# Designing a Minibinder for a DUF397 Protein

The target was a DUF397 domain-containing protein from Streptosporangiaceae.

Target sequence: MVNPADLRAANIDNLIWRKSSFTANNGQCVEVADIPGLTAVAIRDSKNTGLPAARVSVSAWSAFLRALATEQLSAHHADPALDGRTLPSKTQPLEKAELYAVDLSDVTWLAAPGSNPEDRVEISYFALGAVALRDPAHADLRYTDREWDAFRRGVLADEFA

Starting binder sequence: SEEEKIKEEMRKVIEELRIELKKVKSVEIAHYILYLIKFLEGLIDHPDDKELMELAVKAGKKLAKLDKKFKKIYKKVKKIVKKLKKLNQ

A model of the two together, with the target as the first chain:
């Protein structure tokens, strides 16, 4: 079990970041790295690496991946008014700046069932298939529907275990 | 041209919506602001697309129901769509 203070203080500069093999060539993606010396992972937005990374134990990460892979965190478990619908094919996808402009103070956050609020990944489907991701330290990472779909497909292919 | 004037009107509405997006506290309102932005951007690229016209009006109508401050934007969107329909006759 990882000490929260050690996790928060860990140096994540020089980590080896992984991304889904389904990621588009534009480099926009969820990136995940093991934190050496701890049984923990870091998660970041590859297009905004200056933002604080989310940090959770390996056990919390594994629980999150299992919940995601078994559809326990799907869009229809979120607010139905937001439903997570994709944009029509003739529209352009959401831009990262648009995602980070949204105030998330009233969103519903989903987590693996039975998870520890002090050590878990939380996600929210907040607009047009876009996903917000946070940890207990409240890292604030936001991914387009395409980035998240690539990540989800990577999880199903066992790329992040 | 008349088409280019209508496209410029759409760009101005998109800018107003982006300003409002930074101010809004409701995720539901933010969701429909983003829909409307993307539908108008789609209409700039495809000004004869009737499905996008209908979606833009519906998103504008929903915004105006959620918060009265969007009634002016909704009126602008309806006027823009009416102009596009006339242009495509």
């Amino acid at each position: 079990m990882v000490n929260p203070a050690d996790l928060r203080a860990a140096n994540i500069d020089n980590l080896i970041w992984r991304k889904s093999s389904f990621t588009a060539n534009n480099g926009q993606c969820v990136e995940v790295a093991d934190i050496p010396g701890l049984t923990a992972v870091a998660i970041r937005d590859s297009k905004n690496t200056g933002l604080p990374a989310a940090r959770v134990s390996v056990s919390a990460w594994s629980a999150f991946l299992r919940a995601l892979a078994t559809e326990q965190l799907s869009a229809h478990h979120a607010d139905p008014a937001l439903d997570g619908r994709t944009l029509p094919s003739k529209t352009q996808p959401l831009e990262k700046a648009e995602l980070y402009a949204v105030d998330l103070s009233d969103v519903t956050w989903l987590a693996a069932p039975g998870s520890n609020p002090e050590d878990r990944v939380e996600i929210s489907y907040f607009a047009l298939g876009a996903v917000a991701l946070r940890d207990p330290a409240h890292a604030d990472l936001r991914y387009t529907d395409r980035e998240w779909d690539a990540f989800r497909r990577g999880v199903l292919a066992d790329e992040f275990a | 041209s008349e088409e280019e004037k209508i496209k410029e009107e759409m760009r101005k509405v998109i800018e107003e919506l982006r300003i409002e997006l930074k101010k809004v506290k409701s995720v539901e309102i933010a969701h429909y602001i983003l829909y409307l932005i993307k539908f108008l951007e789609g209409l700039i690229d495809h000004p004869d697309d009737k499905e996008l016209m209908e979606l833009a009006v519906k998103a504008g109508k929903k915004l105006a129901k959620l918060d009265k401050k969007f009634k002016k934007i909704y009126k602008k969107v309806k006027k823009i769509v009416k102009k596009l329909k006339k242009l495509n006759q």

All structures and binding effects described here were computed rather than measured.

## Round 1

Binder Tyr35, in the second helix, was changed to Trp, and Leu52, in the third, to Lys. The tyrosine had packed against target Leu87 and Leu128, the leucine against target Pro88.

With these replacements, predicted affinity fell sharply below that of the starting design, which remained the current lead. No reliable bound structure emerged. The larger ring may have crowded its site, or the charged lysine may have suited proline poorly.

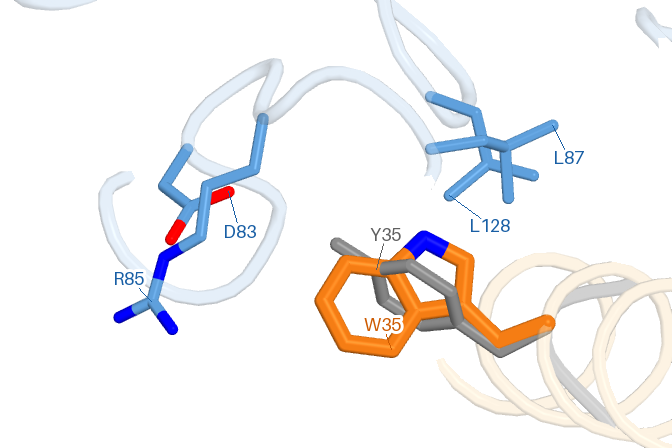
Tyr35 to Trp, overlaid on the earlier pose near target Leu87 and Leu128, with the old side chain gray, the new one orange and target residues blue. Each close-up shows one of several predicted models, with close polar atoms joined by dashes; some don't hold up in repeat predictions, and the text doesn't count them.

## Round 2

This round combined Arg18 to Phe, in the first helix, with His31 to Gln, in the second. Arg18 had formed a salt bridge with target Glu98, while His31 had rested against target Leu82, Ala127 and Leu128.

Relative to the current lead, the variant was predicted to bind better, and both replacements were kept. Phe18 lay across target Ala97, Glu98 and Ala101, and Gln31 touched Ala127 and hydrogen-bonded to the backbone of Phe126. Either the added nonpolar burial or the hydrogen bond could explain the gain.

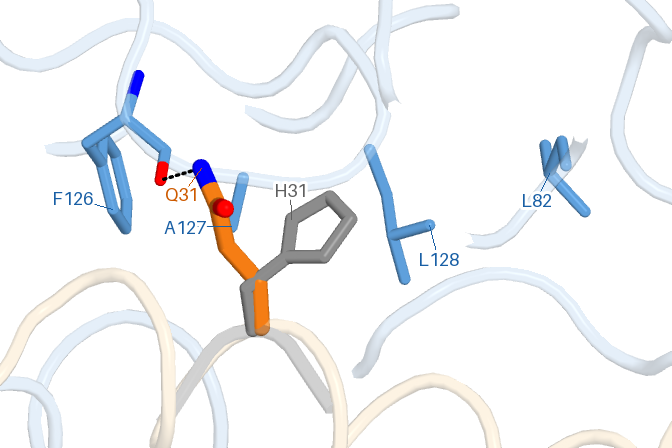
His31 to Gln beside target Leu82, Phe126, Ala127 and Leu128.

## Round 3

The replacements were Lys22 to Glu and Val27 to Ala. Lys22 had only grazed target Ala101, whereas Val27, early in the second helix, had packed against target Asp106 and Val107.

The modelled interaction lost much of its strength, and its geometry became uncertain. Alanine may have been too small to fill the valine's place, although a new negative charge near an acidic target surface could also have contributed.

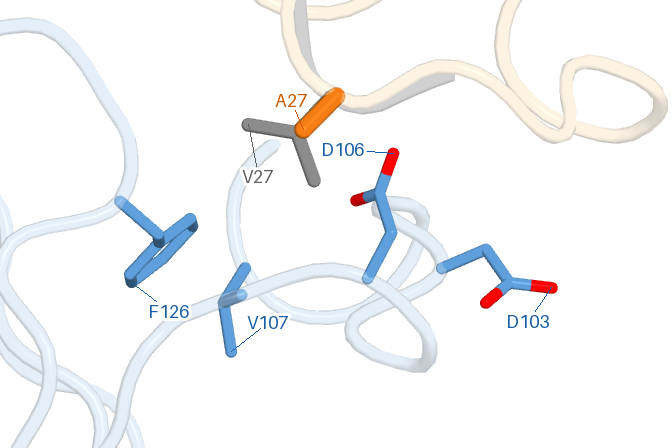
Val27 to Ala, overlaid on the earlier pose near target Asp106, Val107 and Phe126.

## Round 4

The third helix received Leu52 to Phe and Lys58 to Gln. Leu52 had contacted target Pro88, and Lys58 had sat near the like charge of target Arg85.

Carrying this pair, the binder was expected to have far lower affinity, and it could not be placed with confidence. Removing a repulsion should ordinarily help, which casts suspicion on the bulky phenylalanine. Leu52 may have been a close fit, since round 1 also replaced it, but it was never changed alone.

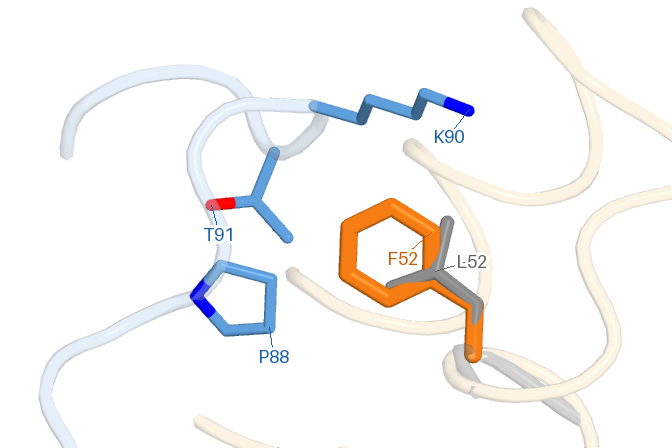
Leu52 to Phe, overlaid on the earlier pose near target Pro88, Lys90 and Thr91.

## Round 5

The only replacement was Phe39 to Leu, in the second helix, where the ring had touched target Leu82, Leu87 and Pro88.

Compared with the current lead, this variant was predicted to bind better, and it took over. Leu39 retained only the Pro88 contact, but binder Glu28 now met target Ala81, and binder Tyr32 packed against and hydrogen-bonded to target Arg85. The smaller side chain perhaps let the helix settle more closely against the target loop.

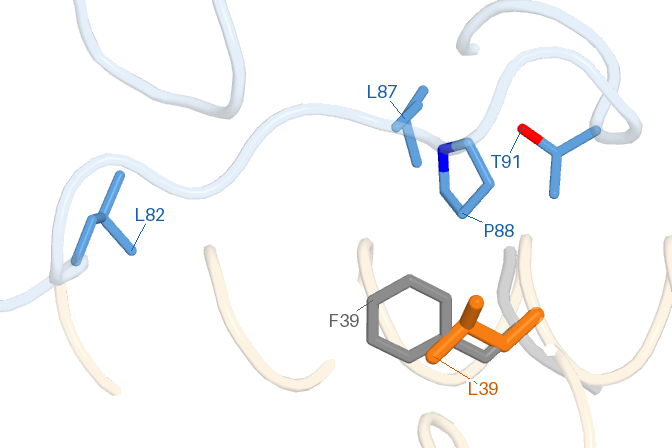
Phe39 to Leu near target Leu82, Leu87 and Pro88.

## Round 6

Lys38 to Glu was paired with Gly42 to Pro, both in the second helix. Lys38 had packed against target Leu87 and Leu94, hydrogen-bonded to the Pro93 backbone and formed a salt bridge with Glu98. Gly42 had brushed target Thr91.

The computed interaction weakened greatly, leaving no dependable pose. Both changes were plausible causes: glutamate would repel target Glu98, and proline, lacking a backbone NH, tends to break helices.

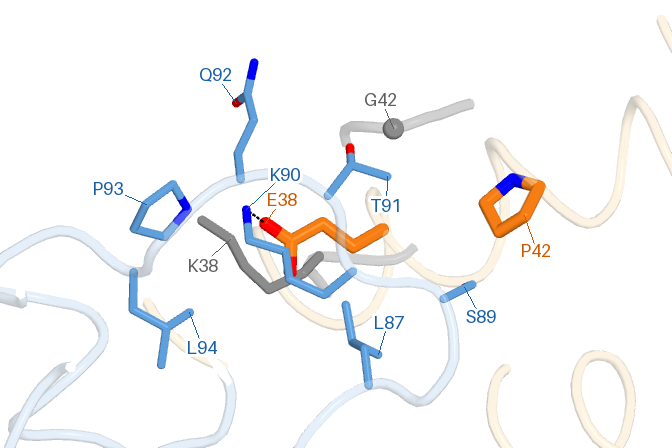
Lys38 to Glu and Gly42 to Pro near target Leu87, Thr91, Pro93 and Leu94.

## Round 7

Next came Gln31 to Met and Leu34 to Thr. In the current lead, Gln31 lay against target Leu82 and Ala127, and Leu34, a helical turn away, against target Leu94 and Glu98.

With both present, predicted affinity dropped steeply. Met31 additionally reached target Arg85 and Leu128, but Thr34 kept only Leu94, and binder Val27 and Asp49 lost packing with target Asp106 and Lys90, respectively. Short, polar threonine may have filled the leucine's space badly, or methionine's inability to donate a side-chain hydrogen bond may have mattered.

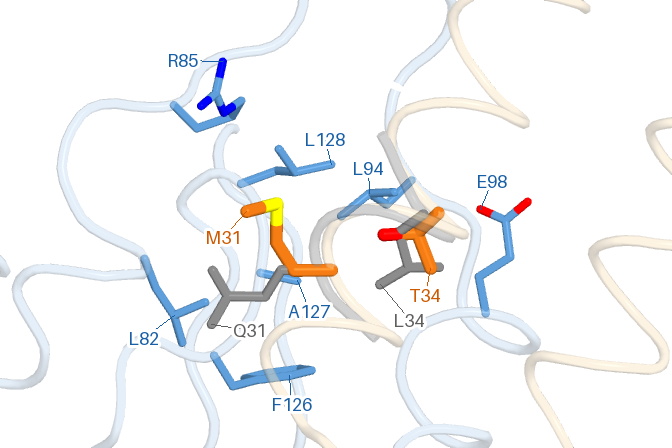
Gln31 to Met and Leu34 to Thr near target Leu82, Leu94, Glu98 and Ala127.

## Round 8

The replacement was Glu41 to Gln, at a second-helix position where the binder's negative charge had been close to target Glu98.

Relative to the current lead, the variant was predicted to bind about equally well and was not kept. Gln41 scarcely reached Glu98. Any repulsion had probably been mild, perhaps screened by water.

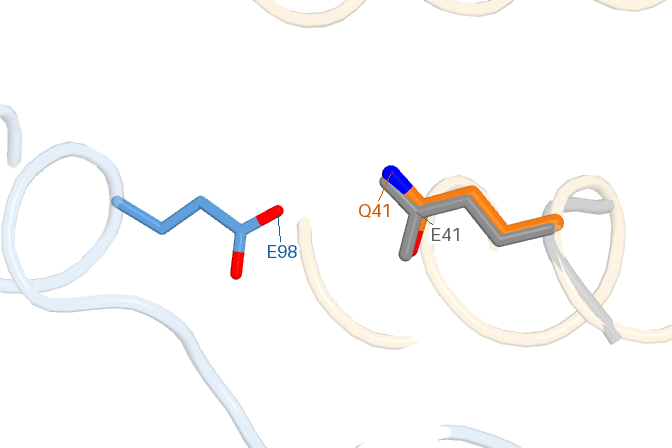
Glu41 to Gln near target Glu98.

## Round 9

Binder Tyr32, which had packed against target Arg85 and hydrogen-bonded to it, was changed to Glu.

The predicted interaction became far weaker, with no trustworthy bound arrangement. Although glutamate can pair with arginine, it lacks tyrosine's broad ring, and its charge may have been unwelcome near target Asp83.

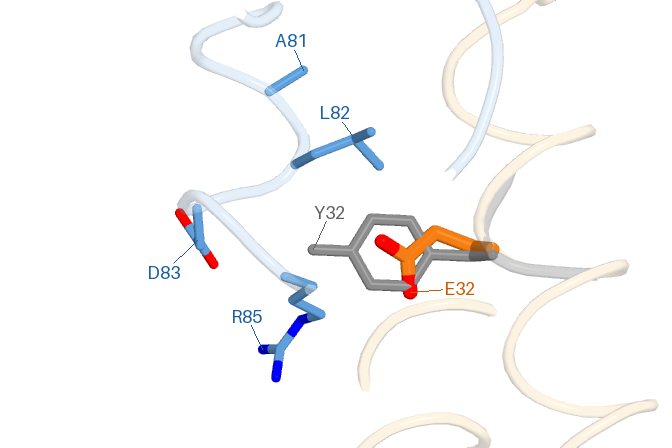
Tyr32 to Glu, overlaid on the earlier pose near target Leu82, Asp83 and Arg85.

## Round 10

The first helix received Phe18 to Lys and Leu21 to Val. Phe18 had covered target Ala97, Glu98 and Ala101, and Leu21 had also packed against Ala101.

With these replacements, expected affinity held roughly steady, and the current lead stood. Lys18 found no lasting partner, and Val21 only skimmed target Ala101 and Val102. Binder Lys38 gained packing against target Glu98, while Glu28 and Tyr32 lost theirs. Phe18 therefore seemed dispensable, unless the changes had offset each other.

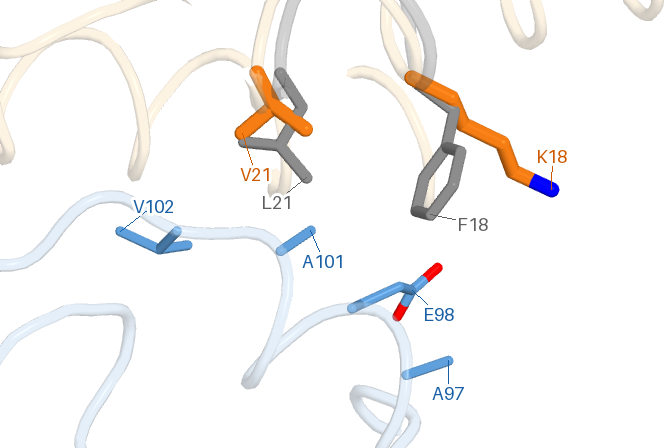
Phe18 to Lys and Leu21 to Val near target Ala97, Glu98, Ala101 and Val102.

## Round 11

The replacement Lys38 to Ala shortened the side chain that had engaged target Leu87, Pro93, Leu94 and Glu98.

Against the current lead, the variant was predicted to bind worse. Ala38 merely grazed target Thr91 and Gln92, and surrounding contacts shifted, with binder Tyr32 moving its hydrogen bond from target Arg85 to Asp79. Lysine probably served a double purpose, packing with its hydrocarbon chain and making polar bonds with its charged tip.

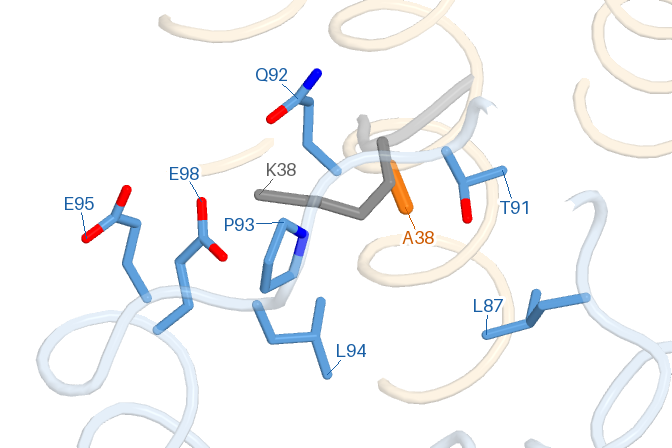
Lys38 to Ala near target Leu87, Pro93, Leu94 and Glu98.

## Round 12

Leu21 to Lys was combined with Tyr35 to Phe. Leu21 had rested on target Ala101, and Tyr35 on target Arg85, Leu87 and Leu128.

The modelled interaction lost a great deal of strength, and no convincing complex formed. Lysine may have brought charge into a nonpolar contact, or the tyrosine hydroxyl may have mattered in a way its contacts did not reveal.

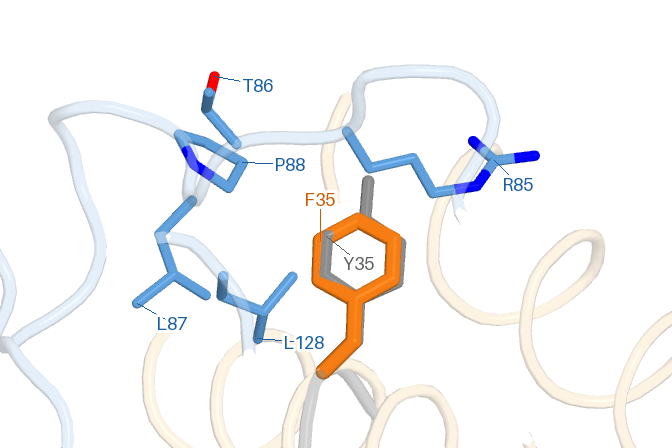
Tyr35 to Phe, overlaid on the earlier pose near target Arg85, Leu87 and Leu128.

## Round 13

The replacement Val24 to Glu lay in the loop between the binder's first two helices, where valine had made glancing contact with target Asp103.

With glutamate there, predicted affinity stayed about level, and the change was dropped. Glu24 remained just as peripheral, which probably made its charge tolerable. Binder Val27 lost contact with target Phe126, and Tyr32 its hydrogen bond to target Arg85, without evident cost.

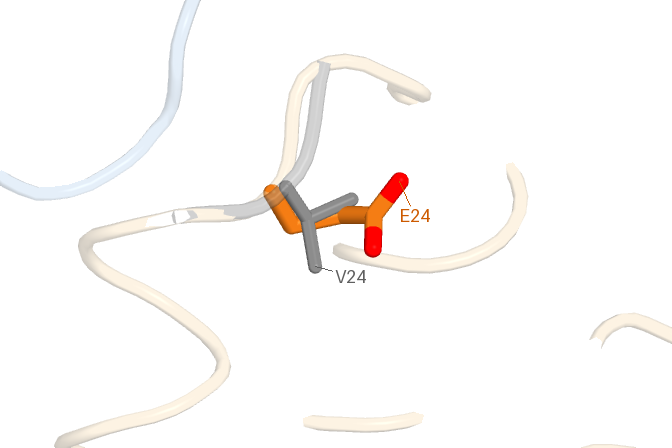
Close-up of Val24 to Glu, with no target residue near enough to be drawn.

## Round 14

The replacements Ser26 to Arg and His46 to Thr both fell in binder loops. The old residues had lightly touched target Asp106 and Lys90, respectively.

Relative to the current lead, binding was predicted to be much the same, and neither was adopted. Arg26 formed no salt bridge with Asp106, and Thr46 made no consistent contact. Binder Tyr35 gained target Leu82, while Tyr32 disengaged from target Arg85, suggesting that this particular pairing was not essential.

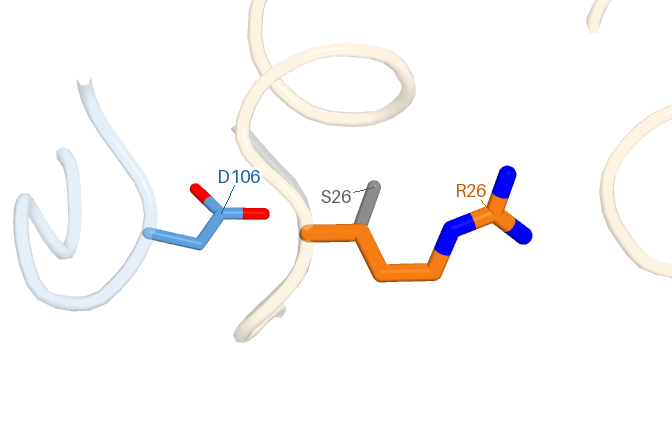
Ser26 to Arg near target Asp106.

## Round 15

Leu21 to Val was paired with Ile37 to Arg, in the second helix. Leu21 had packed against target Ala101, and Ile37 had only just reached target Glu98.

The predicted interaction gained strength, and this variant became the current lead. Val21 again skimmed target Ala101 and Val102, while Arg37 packed against Glu98 and formed a salt bridge with it. That bridge was the likelier cause, since Val21 had brought no net gain in round 10, although neither replacement was tested alone.

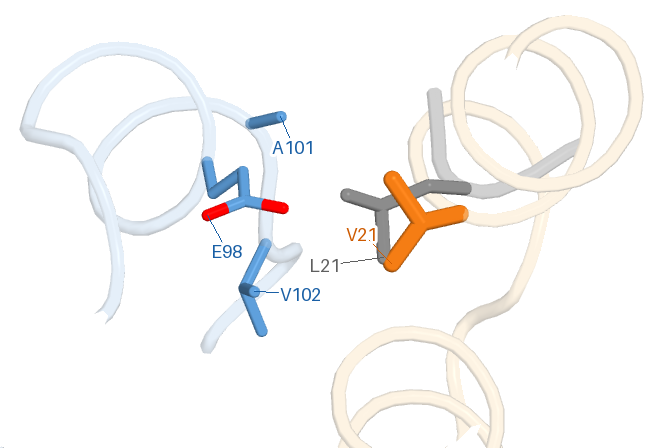
Leu21 to Val near target Glu98, Ala101 and Val102.

## The Best Design and What the Target Favors

The best design carried Arg18 to Phe, Leu21 to Val, His31 to Gln, Ile37 to Arg and Phe39 to Leu. It was predicted to bind far better than the starting design, with a confidently modelled interface.

Final binder sequence: SEEEKIKEEMRKVIEELFIEVKKVKSVEIAQYILYLRKLLEGLIDHPDDKELMELAVKAGKKLAKLDKKFKKIYKKVKKIVKKLKKLNQ

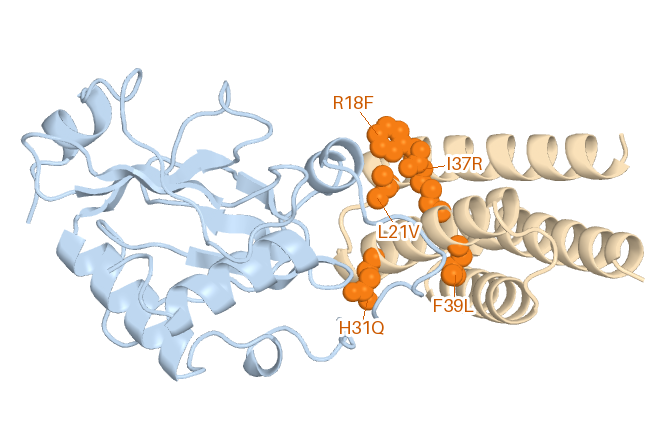
The final complex, with the target pale blue, the binder pale orange and side chains that differ from the start shown as orange spheres.

The predictions favored an interface carried by the binder's second helix. Long, positive side chains suited target Glu98, with Lys38 the better established and Arg37 a probable addition. Position 32 preferred tyrosine to glutamate beside target Arg85, and position 39 preferred leucine to phenylalanine beside target Pro88.

Paired replacements gave less certain support for nonpolar packing by Val27 against target Val107, Leu34 against Leu94, Tyr35 against Leu87 and Leu128, and Leu52 against Pro88. They also favored polar Gln31, which in the final model hydrogen-bonded to the target's Leu128 backbone. Binder positions 18, 24, 26, 41 and 46 appeared tolerant.

The predictions argued against shortening Lys38 or placing an acid at 32. More tentatively, they disfavored smaller residues at 27 and 34, extra bulk at 35 and 52, charge at 21 and 52, an acid at 38, and proline within the second helix.